Student: The target is an HTH arsR-type domain-containing protein from Alphaproteobacteria, possibly just one domain of it: MANYSASDSATLDRAFHALGDATRRGVIAQLSLGEASIAELAEPYDMALPSFLQHVRVLEKAGLVSSRKEGRVRHCRLEAARLAELKSWITQYQQAWAARLDRLDTFLNATDPKKDT

The starting nanobody, numbered sequentially along its chain, is: QVQLVESGGGLVQAGGSLRLSCAASGRTEDIFTMGWFRQAQGKEREFVATIKLRKGKPYYTNSVKGRFTISRDDATNTVYLQMNSLKPEDTAIYYCAAYSDEEGDDDDWDDYFNYWGQGTQVTVSS

The predicted pose of the binder on its target:
Amino acid sequence: MANYSASDSATLDRAFHALGDATRRGVIAQLSLGEASIAELAEPYDMALPSFLQHVRVLEKAGLVSSRKEGRVRHCRLEAARLAELKSWITQYQQAWAARLDRLDTFLNATDPKKDT
Amino acid sequence: QVQLVESGGGLVQAGGSLRLSCAASGRTEDIFTMGWFRQAQGKEREFVATIKLRKGKPYYTNSVKGRFTISRDDATNTVYLQMNSLKPEDTAIYYCAAYSDEEGDDDDWDDYFNYWGQGTQVTVSS
């Protein structure tokens, strides 16, 4: 059972959906290095700006990206807290699996003593 | 601010051609993209063609690809939309639009772009 304390099911769905796209992961990667304007984020992508803006909107609705004005320019920033929530969800299952492997190792050592000659 | 002035709309028979012009003035040095959107009666505004100004790269929505050509004149900050082989379904108000990272007068993200012309009617009769 996932004990995910930070969000409801819809929020988790939006966040994982948002990361299921290479363009959106590329935006996340760029914002991990610092804030950027829309034009800066769009520059490496060969697509119409309206199409790129839809990717940003998906990231904003997922809570992974936010924007603010700095002077007259709007800057996007990464919302690392949302990523931490996703990491927590993933980590709980990795830890459960690691614990299962430790119990298996203990069992094998206890039930399969070195009988070979 | 950026001001956009369109011209070139009108009435044309199916199969005909029109050329729209959009001149930008004001603080134009930060414009990243210019282009055209259209809104048919009872429908949402849709992207038609845009051009990224740095490299001059054009993009088109699928329904106009091969029939419409967007181009620009850097000396006059003017963008053109050549519309050939027009169909009745191309009937709409056509808006020139521009995007800049600088805040414009319009804060509605639903329209994608922050500077808009007044629109020009294009009517294609069958």

How does it sit?

Tutor: Its framework, CDR1 and CDR3 aromatics gather around target L49 and P50. CDR2 meets the target's acidic E43 and D46, while CDR3 reaches target S37 and the basic R57, K69 and R72. All structures and outcomes here are model predictions, so experiments might show something different.

Student: Binder K57 forms a salt bridge with target D46, Y99 lies against target I38 and L49, and D101 hydrogen-bonds to target S37 and nearby backbone. Does K57L+Y99M+D101F leave binding intact?

Tutor: No, predicted binding is severely impaired. The mutant has no reliable placement, so the lost polar bonds are only a suspected cause.

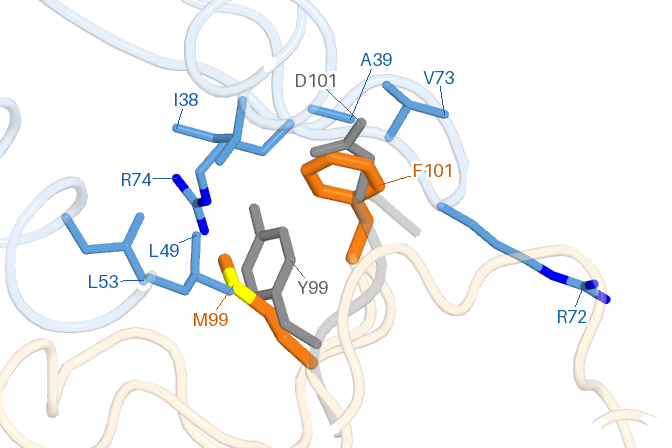
Binder D101F and Y99M near target I38, A39, L49 and R74, with old side chains gray, new ones orange and target residues blue. In every panel, a dashed line is a polar contact in that particular model; the text counts only contacts that most of the models share.

Student: In CDR1, T33 touches target L49. Binder E29 and L53 have no steady partners. How would E29F+T33E+L53W change the interaction?

Tutor: It is predicted to strengthen it, making this the best design so far. E33 keeps the contact and hydrogen-bonds to target L49's backbone, though binder K52 and D101 each lose a backbone bond. F29 and W53 find no lasting partners. E33's longer polar side chain may help, but it isn't tested alone.

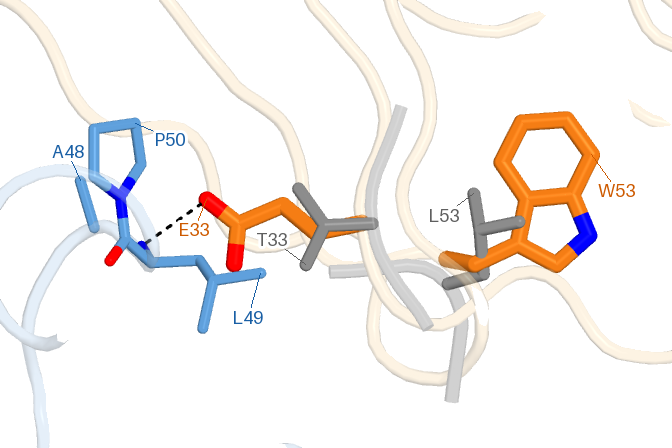
Binder T33E and L53W with target A48, L49 and P50.

Student: On that new base, F32 covers target A39, A42 and L49, Y59 hydrogen-bonds to target D46 and covers M47 and A48, and E103 bonds with target R72 and R74. Does F32V+Y59R+E103D damage the interface?

Tutor: Yes, predicted binding suffers badly, with no dependable pose. Removing two aromatic rings could leave too little packing surface.

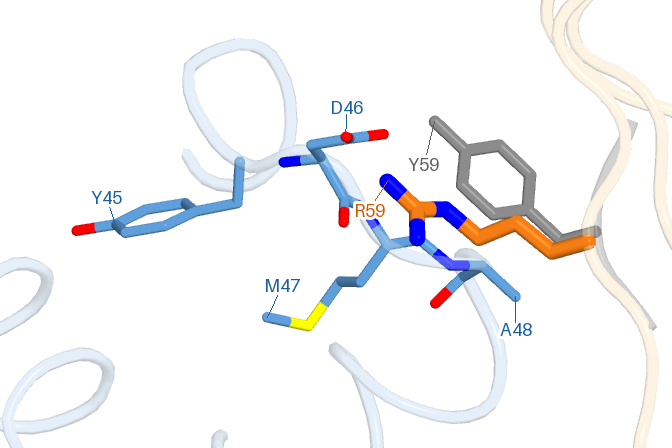
Binder Y59R, laid onto the earlier design's pose, beside target D46, M47 and A48.

Student: I only have budget for improvements. F32L+D108I changes that same phenylalanine and a CDR3 aspartate without a steady contact. Does it qualify?

Tutor: It doesn't; predicted binding falls sharply. L32 only grazes target A39, and binder D101 stops packing there, although I108 reaches target R74. Leucine, like valine, may be too small to replace the ring.

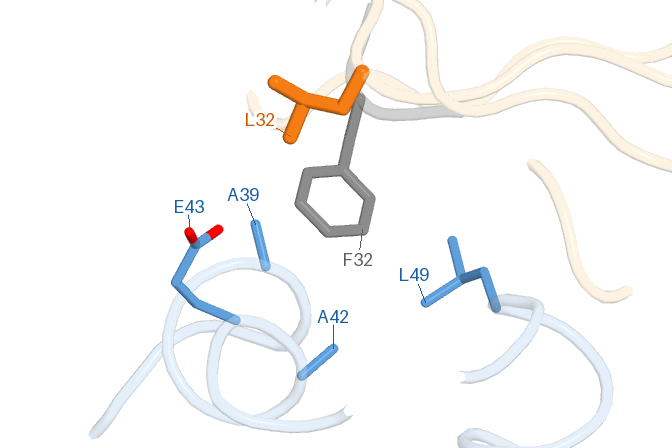
Binder F32L beside target A39, A42 and L49.

Student: D101 bonds to target S37 and the backbone of A39, while D106 has no regular partner. Does D101L+D106N reduce binding?

Tutor: Yes, greatly, in the prediction. L101 merely brushes target A39, R72 and V73, and N106 brushes target K69. Aspartate probably suits the exposed backbone NH groups at the start of this target helix, which leucine's side chain cannot hydrogen-bond.

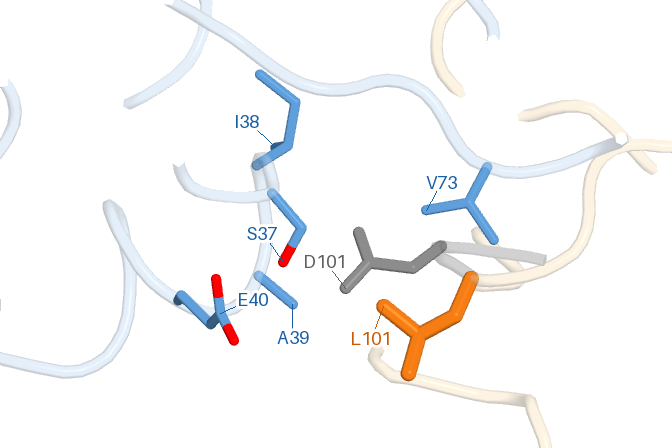
Binder D101L beside target S37, I38 and A39.

Student: E102 and E103 form salt bridges with target R72 and R74 respectively, and D108 has no stable contact. With E102Y+E103Y+D108I, should we expect improvement?

Tutor: Yes, improvement is expected, and all three carry forward. Y102 rests on target V73, and Y103 lies against target R74 while keeping its backbone bond to R72. I108 has no steady partner. Packing may serve better here than exposed salt bridges, which compete with water. D108I's presence also points toward F32L as the earlier problem.

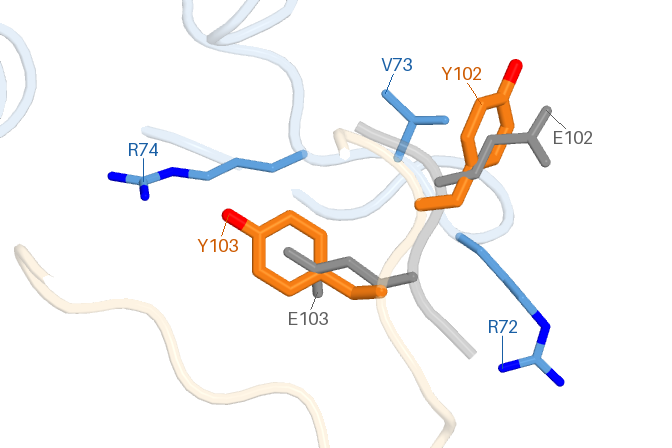
Binder E102Y and E103Y beside target R72, V73 and R74.

Student: D101 still holds target S37 and A39, D105 grazes target K69, and D107 forms a salt bridge with it. Does D101N+D105Q+D107P leave binding intact?

Tutor: No, modelled binding is greatly impaired and the pose is uncertain. Three negative charges disappear and proline constrains the loop; either change could be responsible.

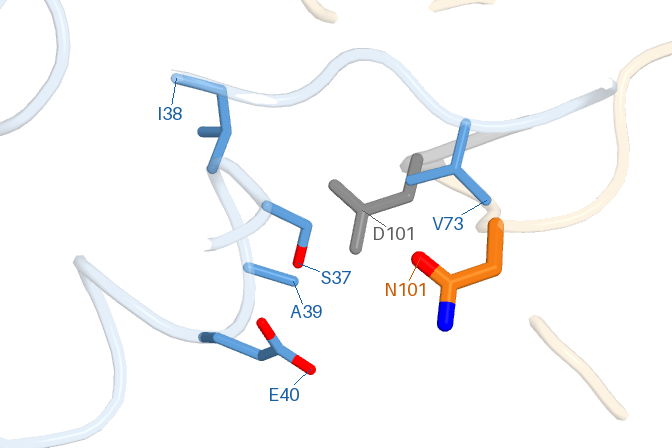
Binder D101N beside target S37, I38 and A39.

Student: K57 pairs with target D46, Y99 touches target I38 and L49, and D107 pairs with target K69. How would K57P+Y99M+D107N change the interaction?

Tutor: It would weaken it greatly, according to the model, which finds no convincing placement. Losing two salt bridges and a ring may explain that, but I can't separate their effects.

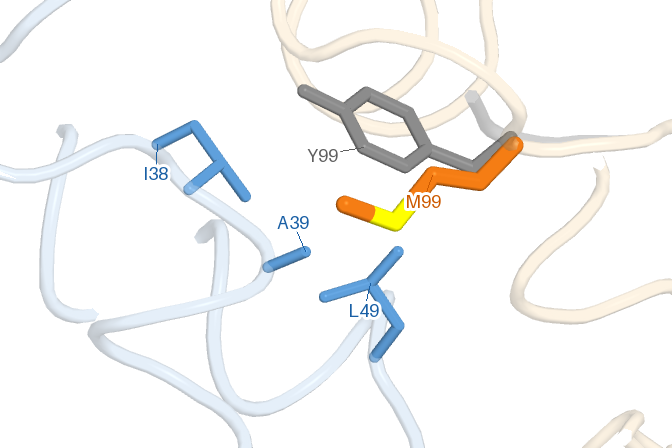
Binder Y99M, laid onto the earlier design's pose, near target I38 and L49.

Student: K52 bonds to target M47's backbone, Y59 covers target D46 through A48, and F113 sits on target L49 and P50. Does K52M+Y59H+F113W damage the interface?

Tutor: Yes, binding likely suffers heavily. H59 and W113 retain their predecessors' contacts, but M52 only skims target E43. The missing lysine hydrogen bond is a plausible cause, though the new rings could also fit less well.

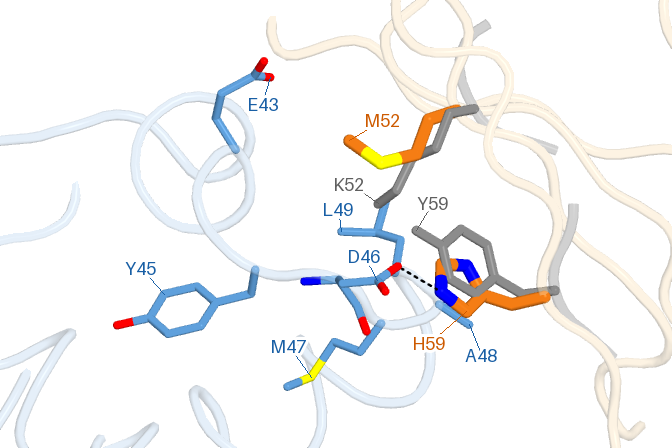
Binder Y59H and K52M near target E43, D46, M47 and A48.

Student: Y102 rests on target V73, and D110 lightly touches target R74. Does Y102K+D110Y earn a place in my budget?

Tutor: It doesn't; predicted binding goes down. K102 just brushes target R72 and V73, and Y110 finds no steady partner. Lysine gives up the ring's packing and may be unwelcome beside arginine.

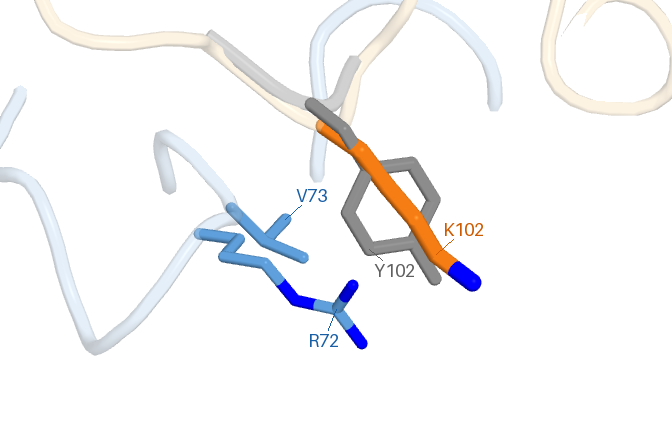
Binder Y102K beside target R72 and V73.

Student: Y103 engages target R72 and R74, D105 grazes target K69, and W109 covers target R68, K69 and R74. Does Y103P+D105S+W109T reduce binding?

Tutor: Yes, the predicted drop is large. None of the new residues holds a contact, and binder D101, Y102 and D107 lose packing too. Proline lacks a backbone NH and restricts the chain, so it may disrupt pairing with target R72.

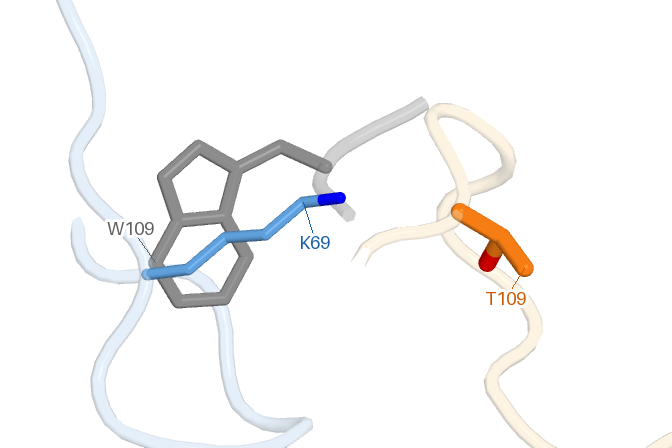
Binder W109T near target K69, with the old binder laid onto the new pose.

Student: D101 bonds to target S37 and A39, and Y112 only just reaches target L53. Should we expect D101Y+Y112D to improve the binder?

Tutor: No, expect a steep decline. D112 packs against target L53 and gains a salt bridge with R57, but Y101 keeps only packing on target A39, and binder D107 releases target K69. Every mutant replacing D101 so far fares badly, suggesting that its hydrogen bonds matter, although each carries other substitutions.

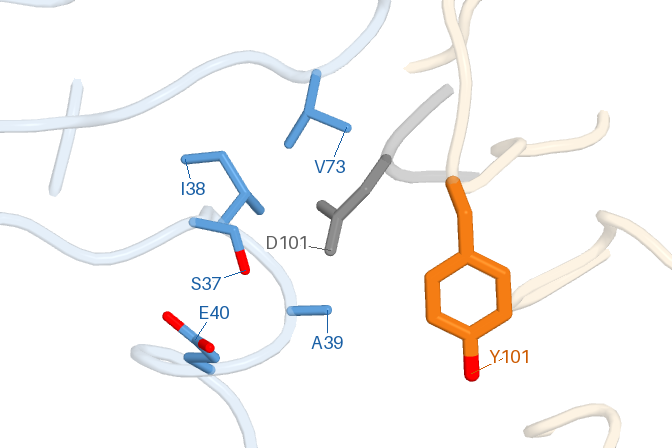
Binder D101Y beside target S37, I38 and A39.

Student: Y59 hydrogen-bonds to target D46, and Y102 sits against target V73. Does Y59I+Y102D leave binding intact?

Tutor: No, it impairs predicted binding. I59 keeps target M47 and A48 but loses D46, while binder F47 and T50 slip off target P50. D102 forms a salt bridge with target R72, which apparently cannot make up for those losses.

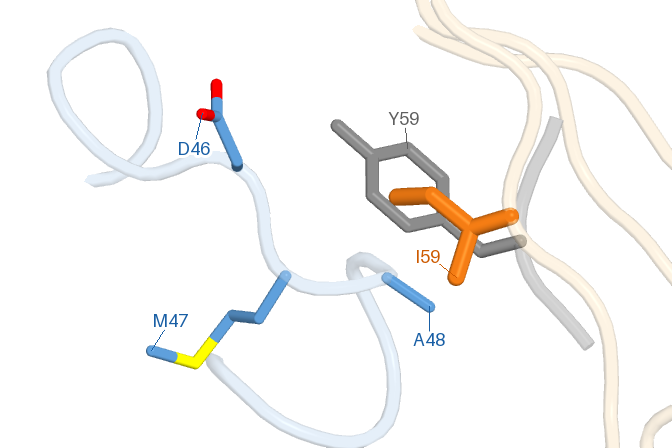
Binder Y59I beside target D46, M47 and A48.

Student: G104 grazes target K69 and R72, and D111 lies against target R57. How would G104M+D111S change the interaction?

Tutor: It likely wouldn't change it, so neither substitution is kept. M104's backbone bonds to target K69 and S111 bonds to target R57, while binder D107 loses its salt bridge. The gains and losses may cancel.

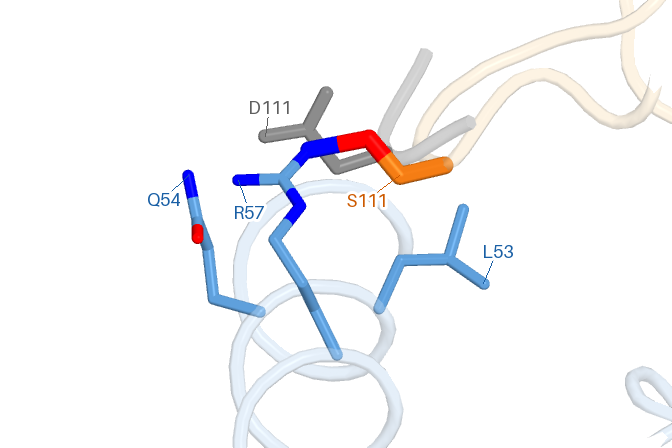
Binder D111S near target L53, Q54 and R57.

Student: T50 touches target P50, K57 pairs with target D46, and Y102 touches target V73. Does T50D+K57G+Y102I damage the interface?

Tutor: Yes, the model expects severe damage. D50 shifts to target A48, G57 hardly reaches target D46, and I102 moves to target R72. Binder F37 also leaves target P50. Placing a charge in this nonpolar patch while removing a salt bridge is probably costly.

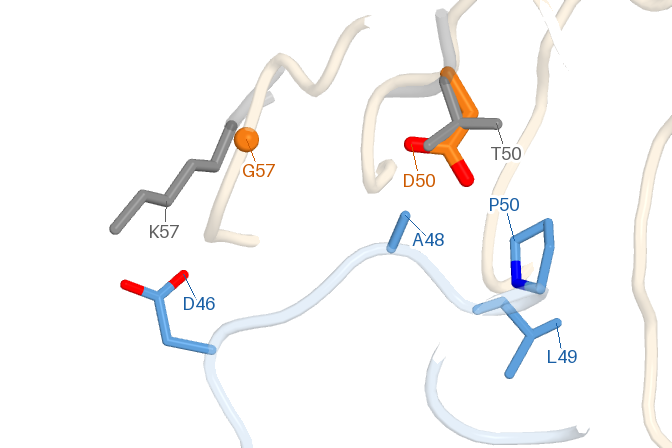
Binder T50D and K57G near target D46, A48 and P50.

Student: D106 has no steady partner, and W109 covers target R68, K69 and R74. On my improvements-only budget, does D106L+W109T qualify?

Tutor: It qualifies; predicted binding goes up, and both are kept. T109 makes no lasting contact, but L106's backbone bonds to target K69, and binder D101 regains backbone bonds with target I38 and R74. I108 now covers target S67 through K69 and R74, suggesting that the loop resettles into the tryptophan's former place. W109T alone therefore seems unlikely to explain the earlier drop with Y103P.

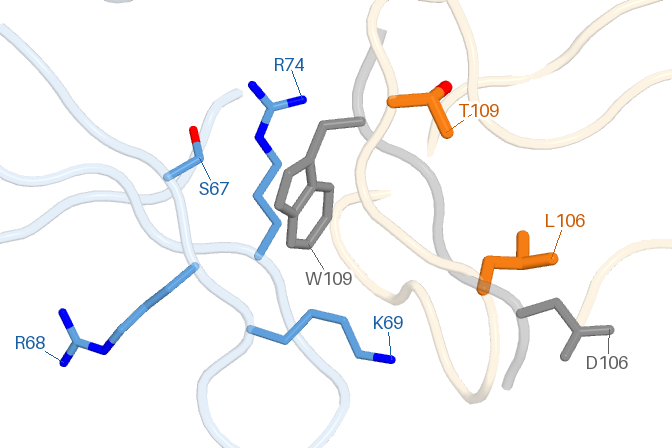
Binder W109T and D106L near target S67, R68, K69 and R74.

Student: Which design is best overall?

Tutor: This one, carrying E29F+T33E+L53W+E102Y+E103Y+D106L+D108I+W109T. It is predicted to bind far better than the start, with a confidently modelled interface: QVQLVESGGGLVQAGGSLRLSCAASGRTFDIFEMGWFRQAQGKEREFVATIKWRKGKPYYTNSVKGRFTISRDDATNTVYLQMNSLKPEDTAIYYCAAYSDYYGDLDITDDYFNYWGQGTQVTVSS

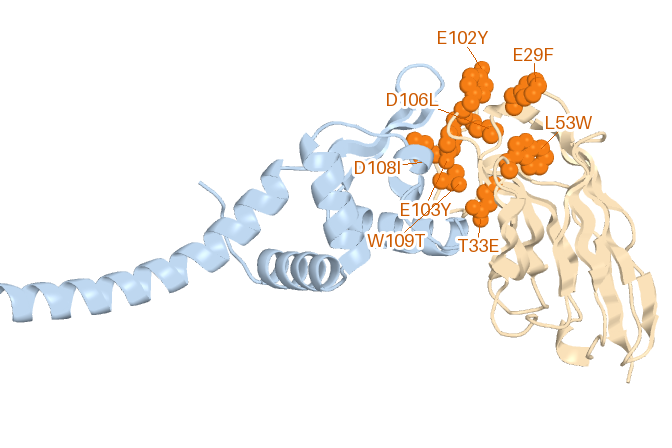
The final complex, with the target pale blue, the binder pale orange and side chains differing from the start as orange spheres.

Student: What does this target want from a binder?

Tutor: The predictions favor aromatic cover for target I38, A39, L49 and P50, supplied by binder F32, F37, F47, Y99 and F113, with E33 bonding to target L49's backbone. Target D46 and M47 suit hydrogen-bond donors: binder K52, K57 and Y59. Binder D101 supplies a short, negatively charged acceptor for target S37 and the adjoining helix backbone. Along target S67 through R74, they favor binder tyrosines at 102 and 103, a hydrophobic residue at 108, and backbone hydrogen bonds over simply matching charges.

They disfavor replacing binder D101 or K57, shrinking F32 or Y59, and introducing aspartate at 50 or proline at 103. Since every substitution comes with others, these individual preferences remain inferences.